Mutating a minibinder against a contact-dependent growth inhibition immunity protein

The target is a contact-dependent growth inhibition system immunity protein from Intrasporangiaceae.

Target sequence: MTRQLEHLAGAYFHQDYDLESGSVDSVIDLFREEESEASVAELLSEIDRLLASRESDRALRELWVVNWGASFDPVDGGHDMRNWLTAVRDRLSKGPR

Starting binder sequence: MSRREYIKVRAKASRLIQKHLPDSVVSNARIVQELLDYFFERGMTHEEFEAFLKELAERIAAQ

Co-folded model of the target and the binder:
């Protein structure tokens, strides 16, 4: 179950995310700021499960962009998808404010 | 209100609706836009609209 990943991808990385937050990292920070600690913990758990899976990078990108509707494509940003998921997890775990 | 403030209100409303009505993100964003246009044309302030969405989200969560 990837409820929080879908929410992050579609509702935080929406069509105007750069006007709302100004950077990719700021969008991740906004999720932490606006969502409950329980929701953040669920997101971290979902990321860990997805990283433990054997899904290809192409399948992960399809989930993020197509199924979950993100307007930011991490591949265009210079990531592979596992690198992207790791970066999201690391930013949320360290609590930068 | 400024365009940036409008985008922030719209994004917050869309996030609340998506969280509690878990369907297509595109469909939810369109619903939020229609609600904003409808309510603001009828004199609702941004503060009133935000309060409405919080109350709606609470009612959905209580079910």
């Amino acid at each position: 179950m990837t409820r929080q990943l879908e929410h992050l991808a579609g509702a935080y990385f929406h069509q105007d995310y750069d006007l709302e937050s100004g950077s990719v990292d700021s969008v991740i920070d906004l999720f932490r700021e606006e969502e409950s600690e329980a929701s953040v913990a669920e997101l971290l758990s979902e990321i860990d499960r997805l990283l433990a899976s054997r899904e290809s990078d192409r399948a992960l990108r399809e989930l993020w962009v197509v199924n979950w509707g993100a307007s930011f494509d991490p591949v265009d940003g210079g990531h592979d998808m596992r690198n992207w998921l790791t970066a999201v997890r690391d930013r949320l775990s360290k609590g930068p404010r | 209100m400024s365009r940036r403030e409008y985008i922030k209100v719209r994004a917050k409303a869309s996030r609340l609706i998506q969280k509690h009505l878990p369907d297509s993100v595109v469909s939810n964003a369109r619903i939020v836009q229609e609600l904003l246009d409808y309510f603001f044309e009828r004199g609702m302030t941004h503060e009133e609209f935000e309060a409405f969405l919080k109350e709606l989200a609470e009612r959905i969560a209580a079910q």

All structures and changes in binding described here are computed predictions, not measurements.

Do Ala11→Glu and Lys19→Arg, in the binder's first helix, leave its predicted affinity intact?

Result: No, predicted affinity drops. Ala11 packed against target His14, while Lys19 hydrogen-bonded to the backbone of target Arg3 and formed a salt bridge with target Glu35. The variant has no reliable pose, and the two mutations cannot be judged separately.

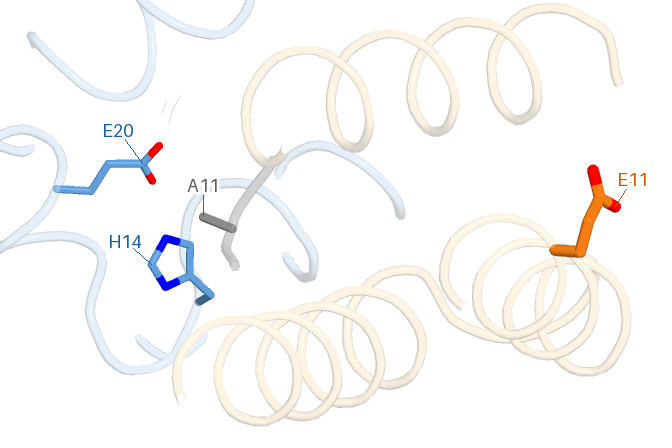
Ala11→Glu overlaid on the earlier pose near target His14 and Glu20, with the old side chain gray, the new one orange and target residues blue. Here and below, any dashes link polar atoms that lie close in one sampled model; only those that persist from model to model count as bonds in the text.

Is the Ala11→Val variant predicted to bind more tightly than the best design so far?

Result: No; modelled binding is weaker, and the binder's placement becomes uncertain. Valine is nonpolar like alanine but branched, which suggests there is little spare room against target His14.

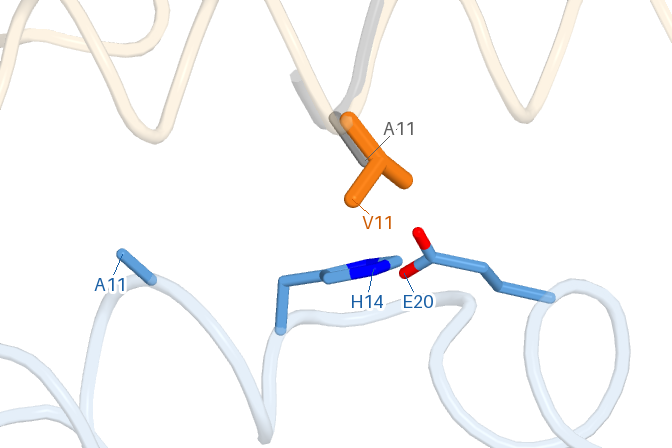
Ala11→Val overlaid on the earlier pose, with target Ala11, His14 and Glu20.

Does Gln18→His reduce the binder's predicted affinity?

Result: No, it raises it, and the mutation is kept. Gln18 packed against target His7, yet the histidine has no lasting contact. Further back along the same helix, binder Ile7 and Lys8 gain packing against target Glu20. The helix may settle differently, but the contacts do not show why.

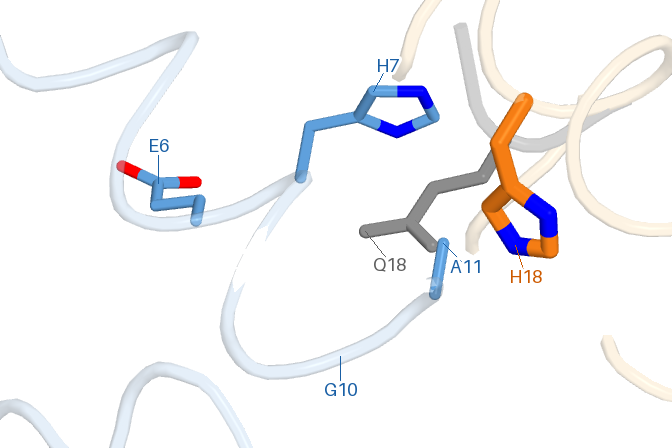
Gln18→His, with target Glu6, His7, Gly10 and Ala11.

Does predicted affinity survive Arg4→Tyr with Lys8→Ser?

Result: No, it falls sharply. Arg4 hydrogen-bonded to the backbone of target Leu19, and Lys8 lay against target Glu20. No dependable pose emerges. Removing two positive charges beside an acidic patch is a plausible cause.

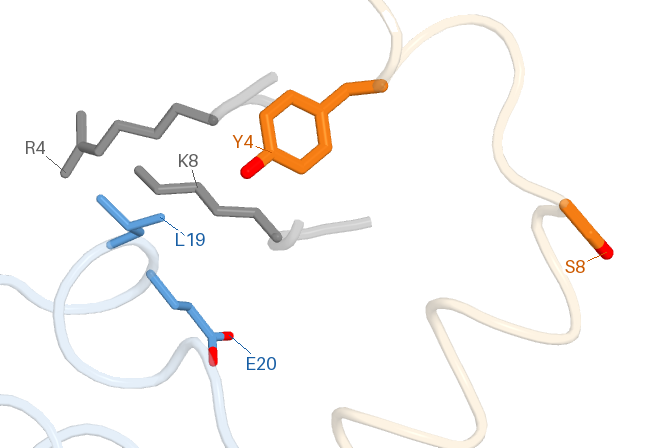
Arg4→Tyr and Lys8→Ser overlaid on the earlier pose, with target Leu19 and Glu20.

Is the variant with Lys8→Gln and Arg15→Ile expected to bind more tightly than the best design so far?

Result: No; predicted binding is much weaker, with no clear pose. Arg15 packed against target Ala11 and Tyr12 and formed salt bridges with target Glu20 and Glu34. Isoleucine cannot pair with those acids, and position 8 loses its charge beside Glu20 too, so either change could contribute.

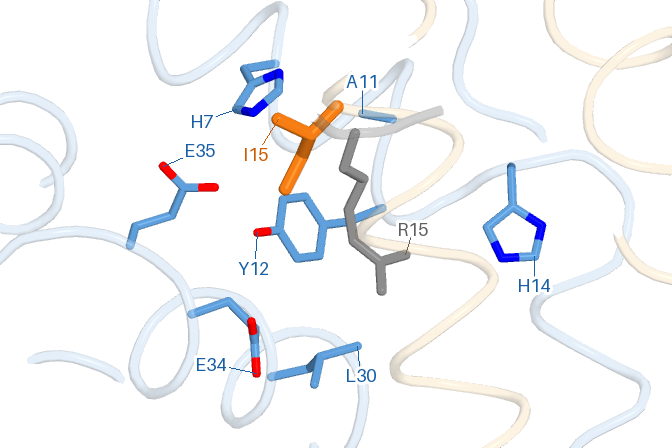
Arg15→Ile, with target His7, Ala11, Tyr12, His14, Leu30, Glu34 and Glu35.

Do Arg4→Met and Arg15→His reduce computed affinity?

Result: Yes, greatly, and the pose is uncertain. Methionine cannot donate Arg4's hydrogen bond to the target backbone. Histidine is shorter than arginine and mostly neutral, so it probably cannot bridge the two glutamates. Their separate effects are unknown.

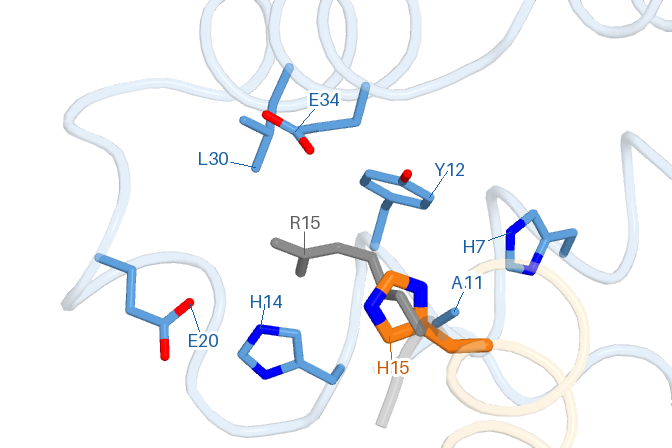
Arg15→His, with target His7, Ala11, Tyr12, His14, Glu20, Leu30 and Glu34.

Does Arg15→Tyr leave predicted affinity intact?

Result: No, predicted affinity drops steeply, and the model cannot place the binder with confidence. This time position 15 changes alone. Tyrosine offers a packing surface but no charge, so the likely loss is arginine's fit and its salt bridges to target Glu20 and Glu34.

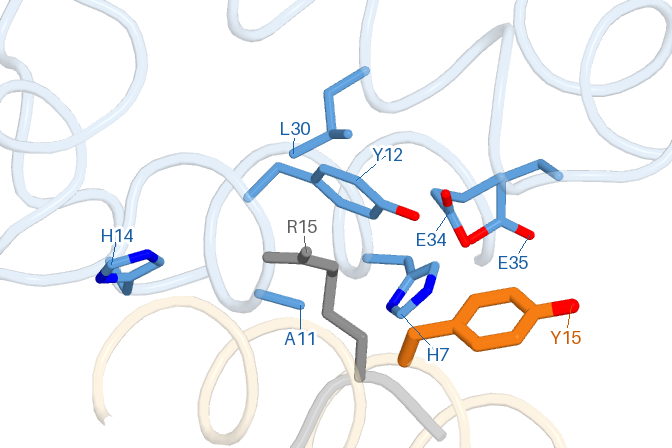
Arg15→Tyr, with target His7, Ala11, Tyr12, His14, Leu30, Glu34 and Glu35.

Is the Lys19→Arg variant predicted to bind more tightly than the best design so far?

Result: Yes, modelled binding is tighter, and the mutation is carried forward. In the His18 design, Lys19 only grazed target Arg3, His7 and Glu35. Arginine hydrogen-bonds to the target's Arg3 backbone and Tyr12, forms salt bridges with Glu34 and Glu35, and packs against Glu35. Its broad guanidinium group probably helps by serving several partners at once.

Elsewhere, binder Asp23 pairs with target Arg3 but nears the like-charged target Glu6, and binder Lys12 loses its packing on target Glu34. The gain points to Ala11→Glu as the liability in the first variant, although that design still had Gln18.

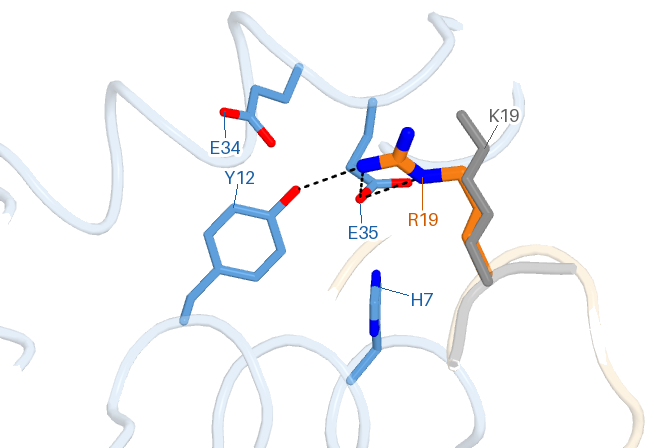
Lys19→Arg, with target His7, Tyr12, Glu34 and Glu35.

Do Arg15→His and Arg19→Ala reduce the binder's predicted affinity?

Result: Yes, by a wide margin, leaving no reliable pose. Between them, these arginines paired with target Glu20, Glu34 and Glu35. Neither replacement has their reach or steady charge, which probably leaves those acids without salt-bridge partners.

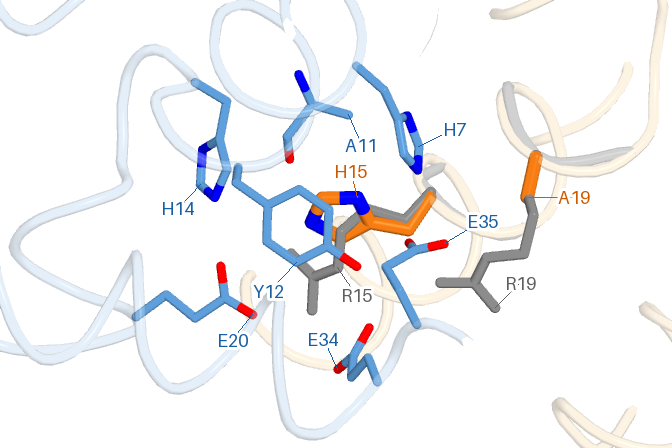
Arg15→His and Arg19→Ala overlaid on the earlier pose, with target His7, Ala11, Tyr12, His14, Glu20, Glu34 and Glu35.

Is predicted affinity preserved with Ile7→Arg and Ser27→Lys?

Result: No, it is far lower, and the binder's placement is unclear. Ile7 packed against target Asp16 and Leu19, whereas Ser27, in the binder's second helix, had no consistent target contact. Losing the compact nonpolar contact is the likelier cause, though this pair cannot establish that.

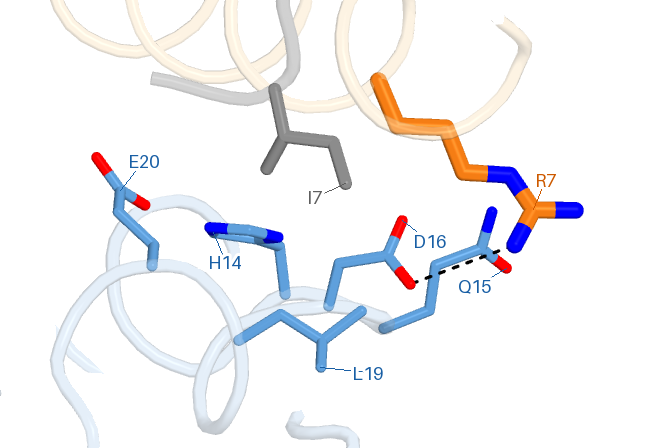
Ile7→Arg, with target His14, Gln15, Asp16, Leu19 and Glu20.

Is the Ala11→Tyr variant expected to bind more tightly than the best design so far?

Result: No; predicted binding is far weaker, without a convincing pose. Tyrosine is much larger than the alanine resting on target His14. With glutamate and valine, this suggests that extra bulk here stops the helix from seating closely.

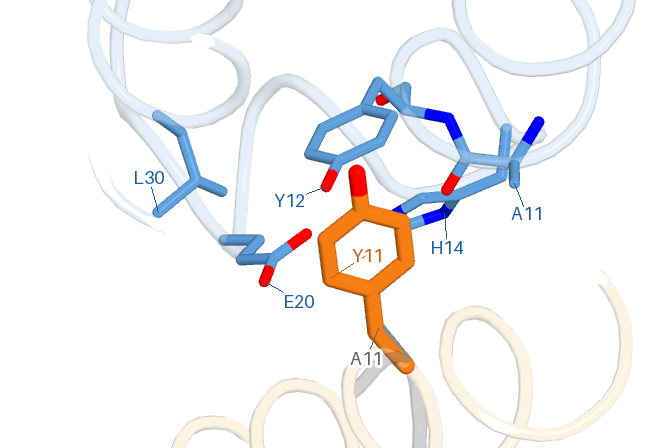
Ala11→Tyr overlaid on the earlier pose, with target Ala11, Tyr12, His14, Glu20 and Leu30.

Do Arg4→Lys and Arg15→Lys reduce modelled affinity?

Result: Yes, markedly, and the pose becomes uncertain. Both positive charges remain, so charge alone appears insufficient. Arginine's reach and multiple hydrogen-bond donors probably matter at the target's Leu19 backbone, between its Glu20 and Glu34, or in both places.

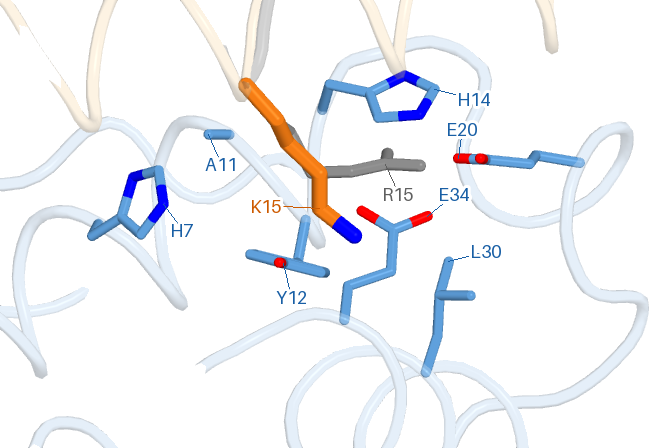
Arg15→Lys overlaid on the earlier pose, with target His7, Ala11, Tyr12, His14, Glu20, Leu30 and Glu34.

Do Arg10→Lys and Ser14→Tyr leave predicted affinity intact?

Result: Predicted affinity actually increases, and both are kept. Arg10 paired with target Asp16 in the starting design but had since lost steady contact, and lysine makes none either. Tyr14 packs against target Ala11, where serine had no lasting contact. Binder Arg15 gains a hydrogen bond to that alanine's backbone, and binder Asp23 no longer sits close to target Glu6. The ring covering a small nonpolar residue is a plausible benefit, but neither mutation is tested alone.

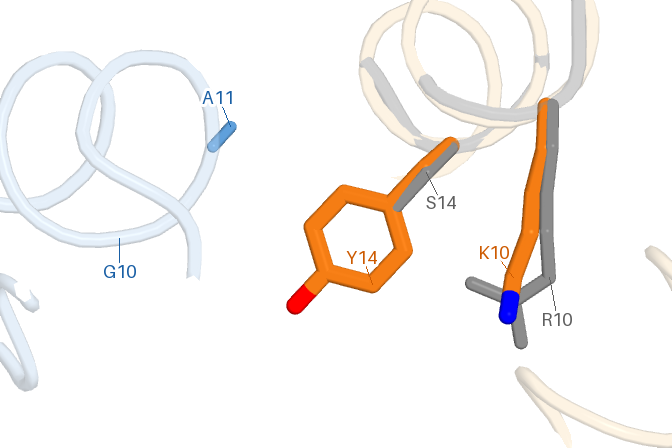
Ser14→Tyr and Arg10→Lys, with target Gly10 and Ala11.

Is the variant with Ile7→Tyr and Ser27→Lys predicted to bind more tightly than the best design so far?

Result: No; computed binding is much weaker, and no trustworthy pose is found. Ile7 sat against target Asp16, Leu19 and Glu20, where a large ring may fit poorly. Ser27 had no steady contact to lose, but its replacement could still contribute.

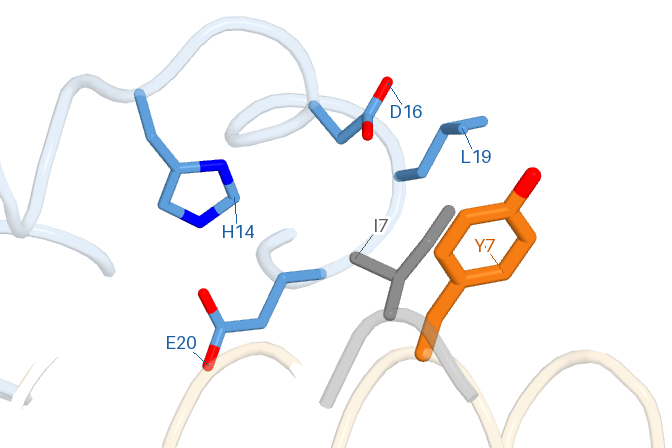
Ile7→Tyr, with target His14, Asp16, Leu19 and Glu20.

Does Ile7→Tyr alone reduce predicted affinity?

Result: Yes, severely, again with an uncertain pose. The tyrosine is therefore enough to cause a large loss without Lys27. As with arginine here, a longer side chain with a polar tip seems a poor substitute for isoleucine against target Leu19.

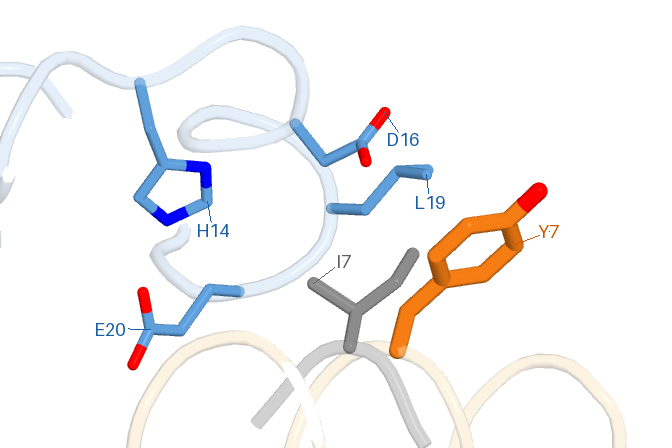
Ile7→Tyr as a single mutation, with target His14, Asp16, Leu19 and Glu20.

Does Arg19→Glu leave predicted affinity intact?

Result: No, it drops sharply, and the binder has no well-defined placement. Glutamate cannot donate arginine's hydrogen bond to the target's Arg3 backbone, and it would probably repel target Glu34 and Glu35, with which arginine formed salt bridges.

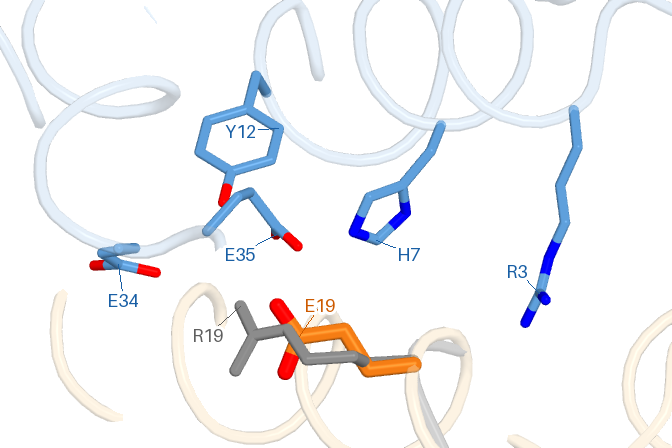
Arg19→Glu overlaid on the earlier pose, with target Arg3, His7, Tyr12, Glu34 and Glu35.

The best design overall carries Arg10→Lys, Ser14→Tyr, Gln18→His and Lys19→Arg. It is predicted to bind far better than the starting design, and its interface is modelled with confidence.

Final binder sequence: MSRREYIKVKAKAYRLIHRHLPDSVVSNARIVQELLDYFFERGMTHEEFEAFLKELAERIAAQ

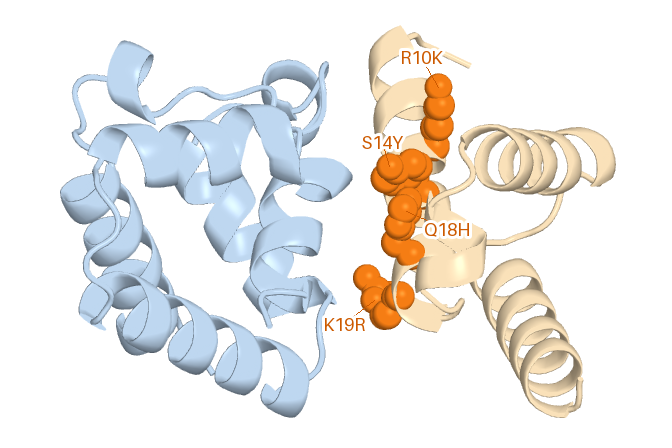
The final complex, with the target pale blue, the binder pale orange and side chains that differ from the start as orange spheres.

What does this target want from a binder? The predictions favor one helix presenting arginines to its acidic surface. Binder Arg15 bridges target Glu20 and Glu34 while packing against His7, Ala11 and Tyr12, and binder Arg19 engages target Glu34, Glu35 and the Arg3 backbone. Nearer the start of the helix, binder Arg3 pairs with target Asp16, binder Arg4 bonds to the target's Leu19 backbone, and binder Lys8 lies against target Glu20, though none of these three is tested alone.

For packing, the predictions favor a compact nonpolar Ile7 against target Leu19 and a small Ala11 against target His14. Binder Tyr14 over target Ala11 belongs to a favorable pair of mutations, and His18 is favored despite having no steady contact. They disfavor enlarging positions 7 or 11, replacing Arg15, and putting a negative charge at position 19.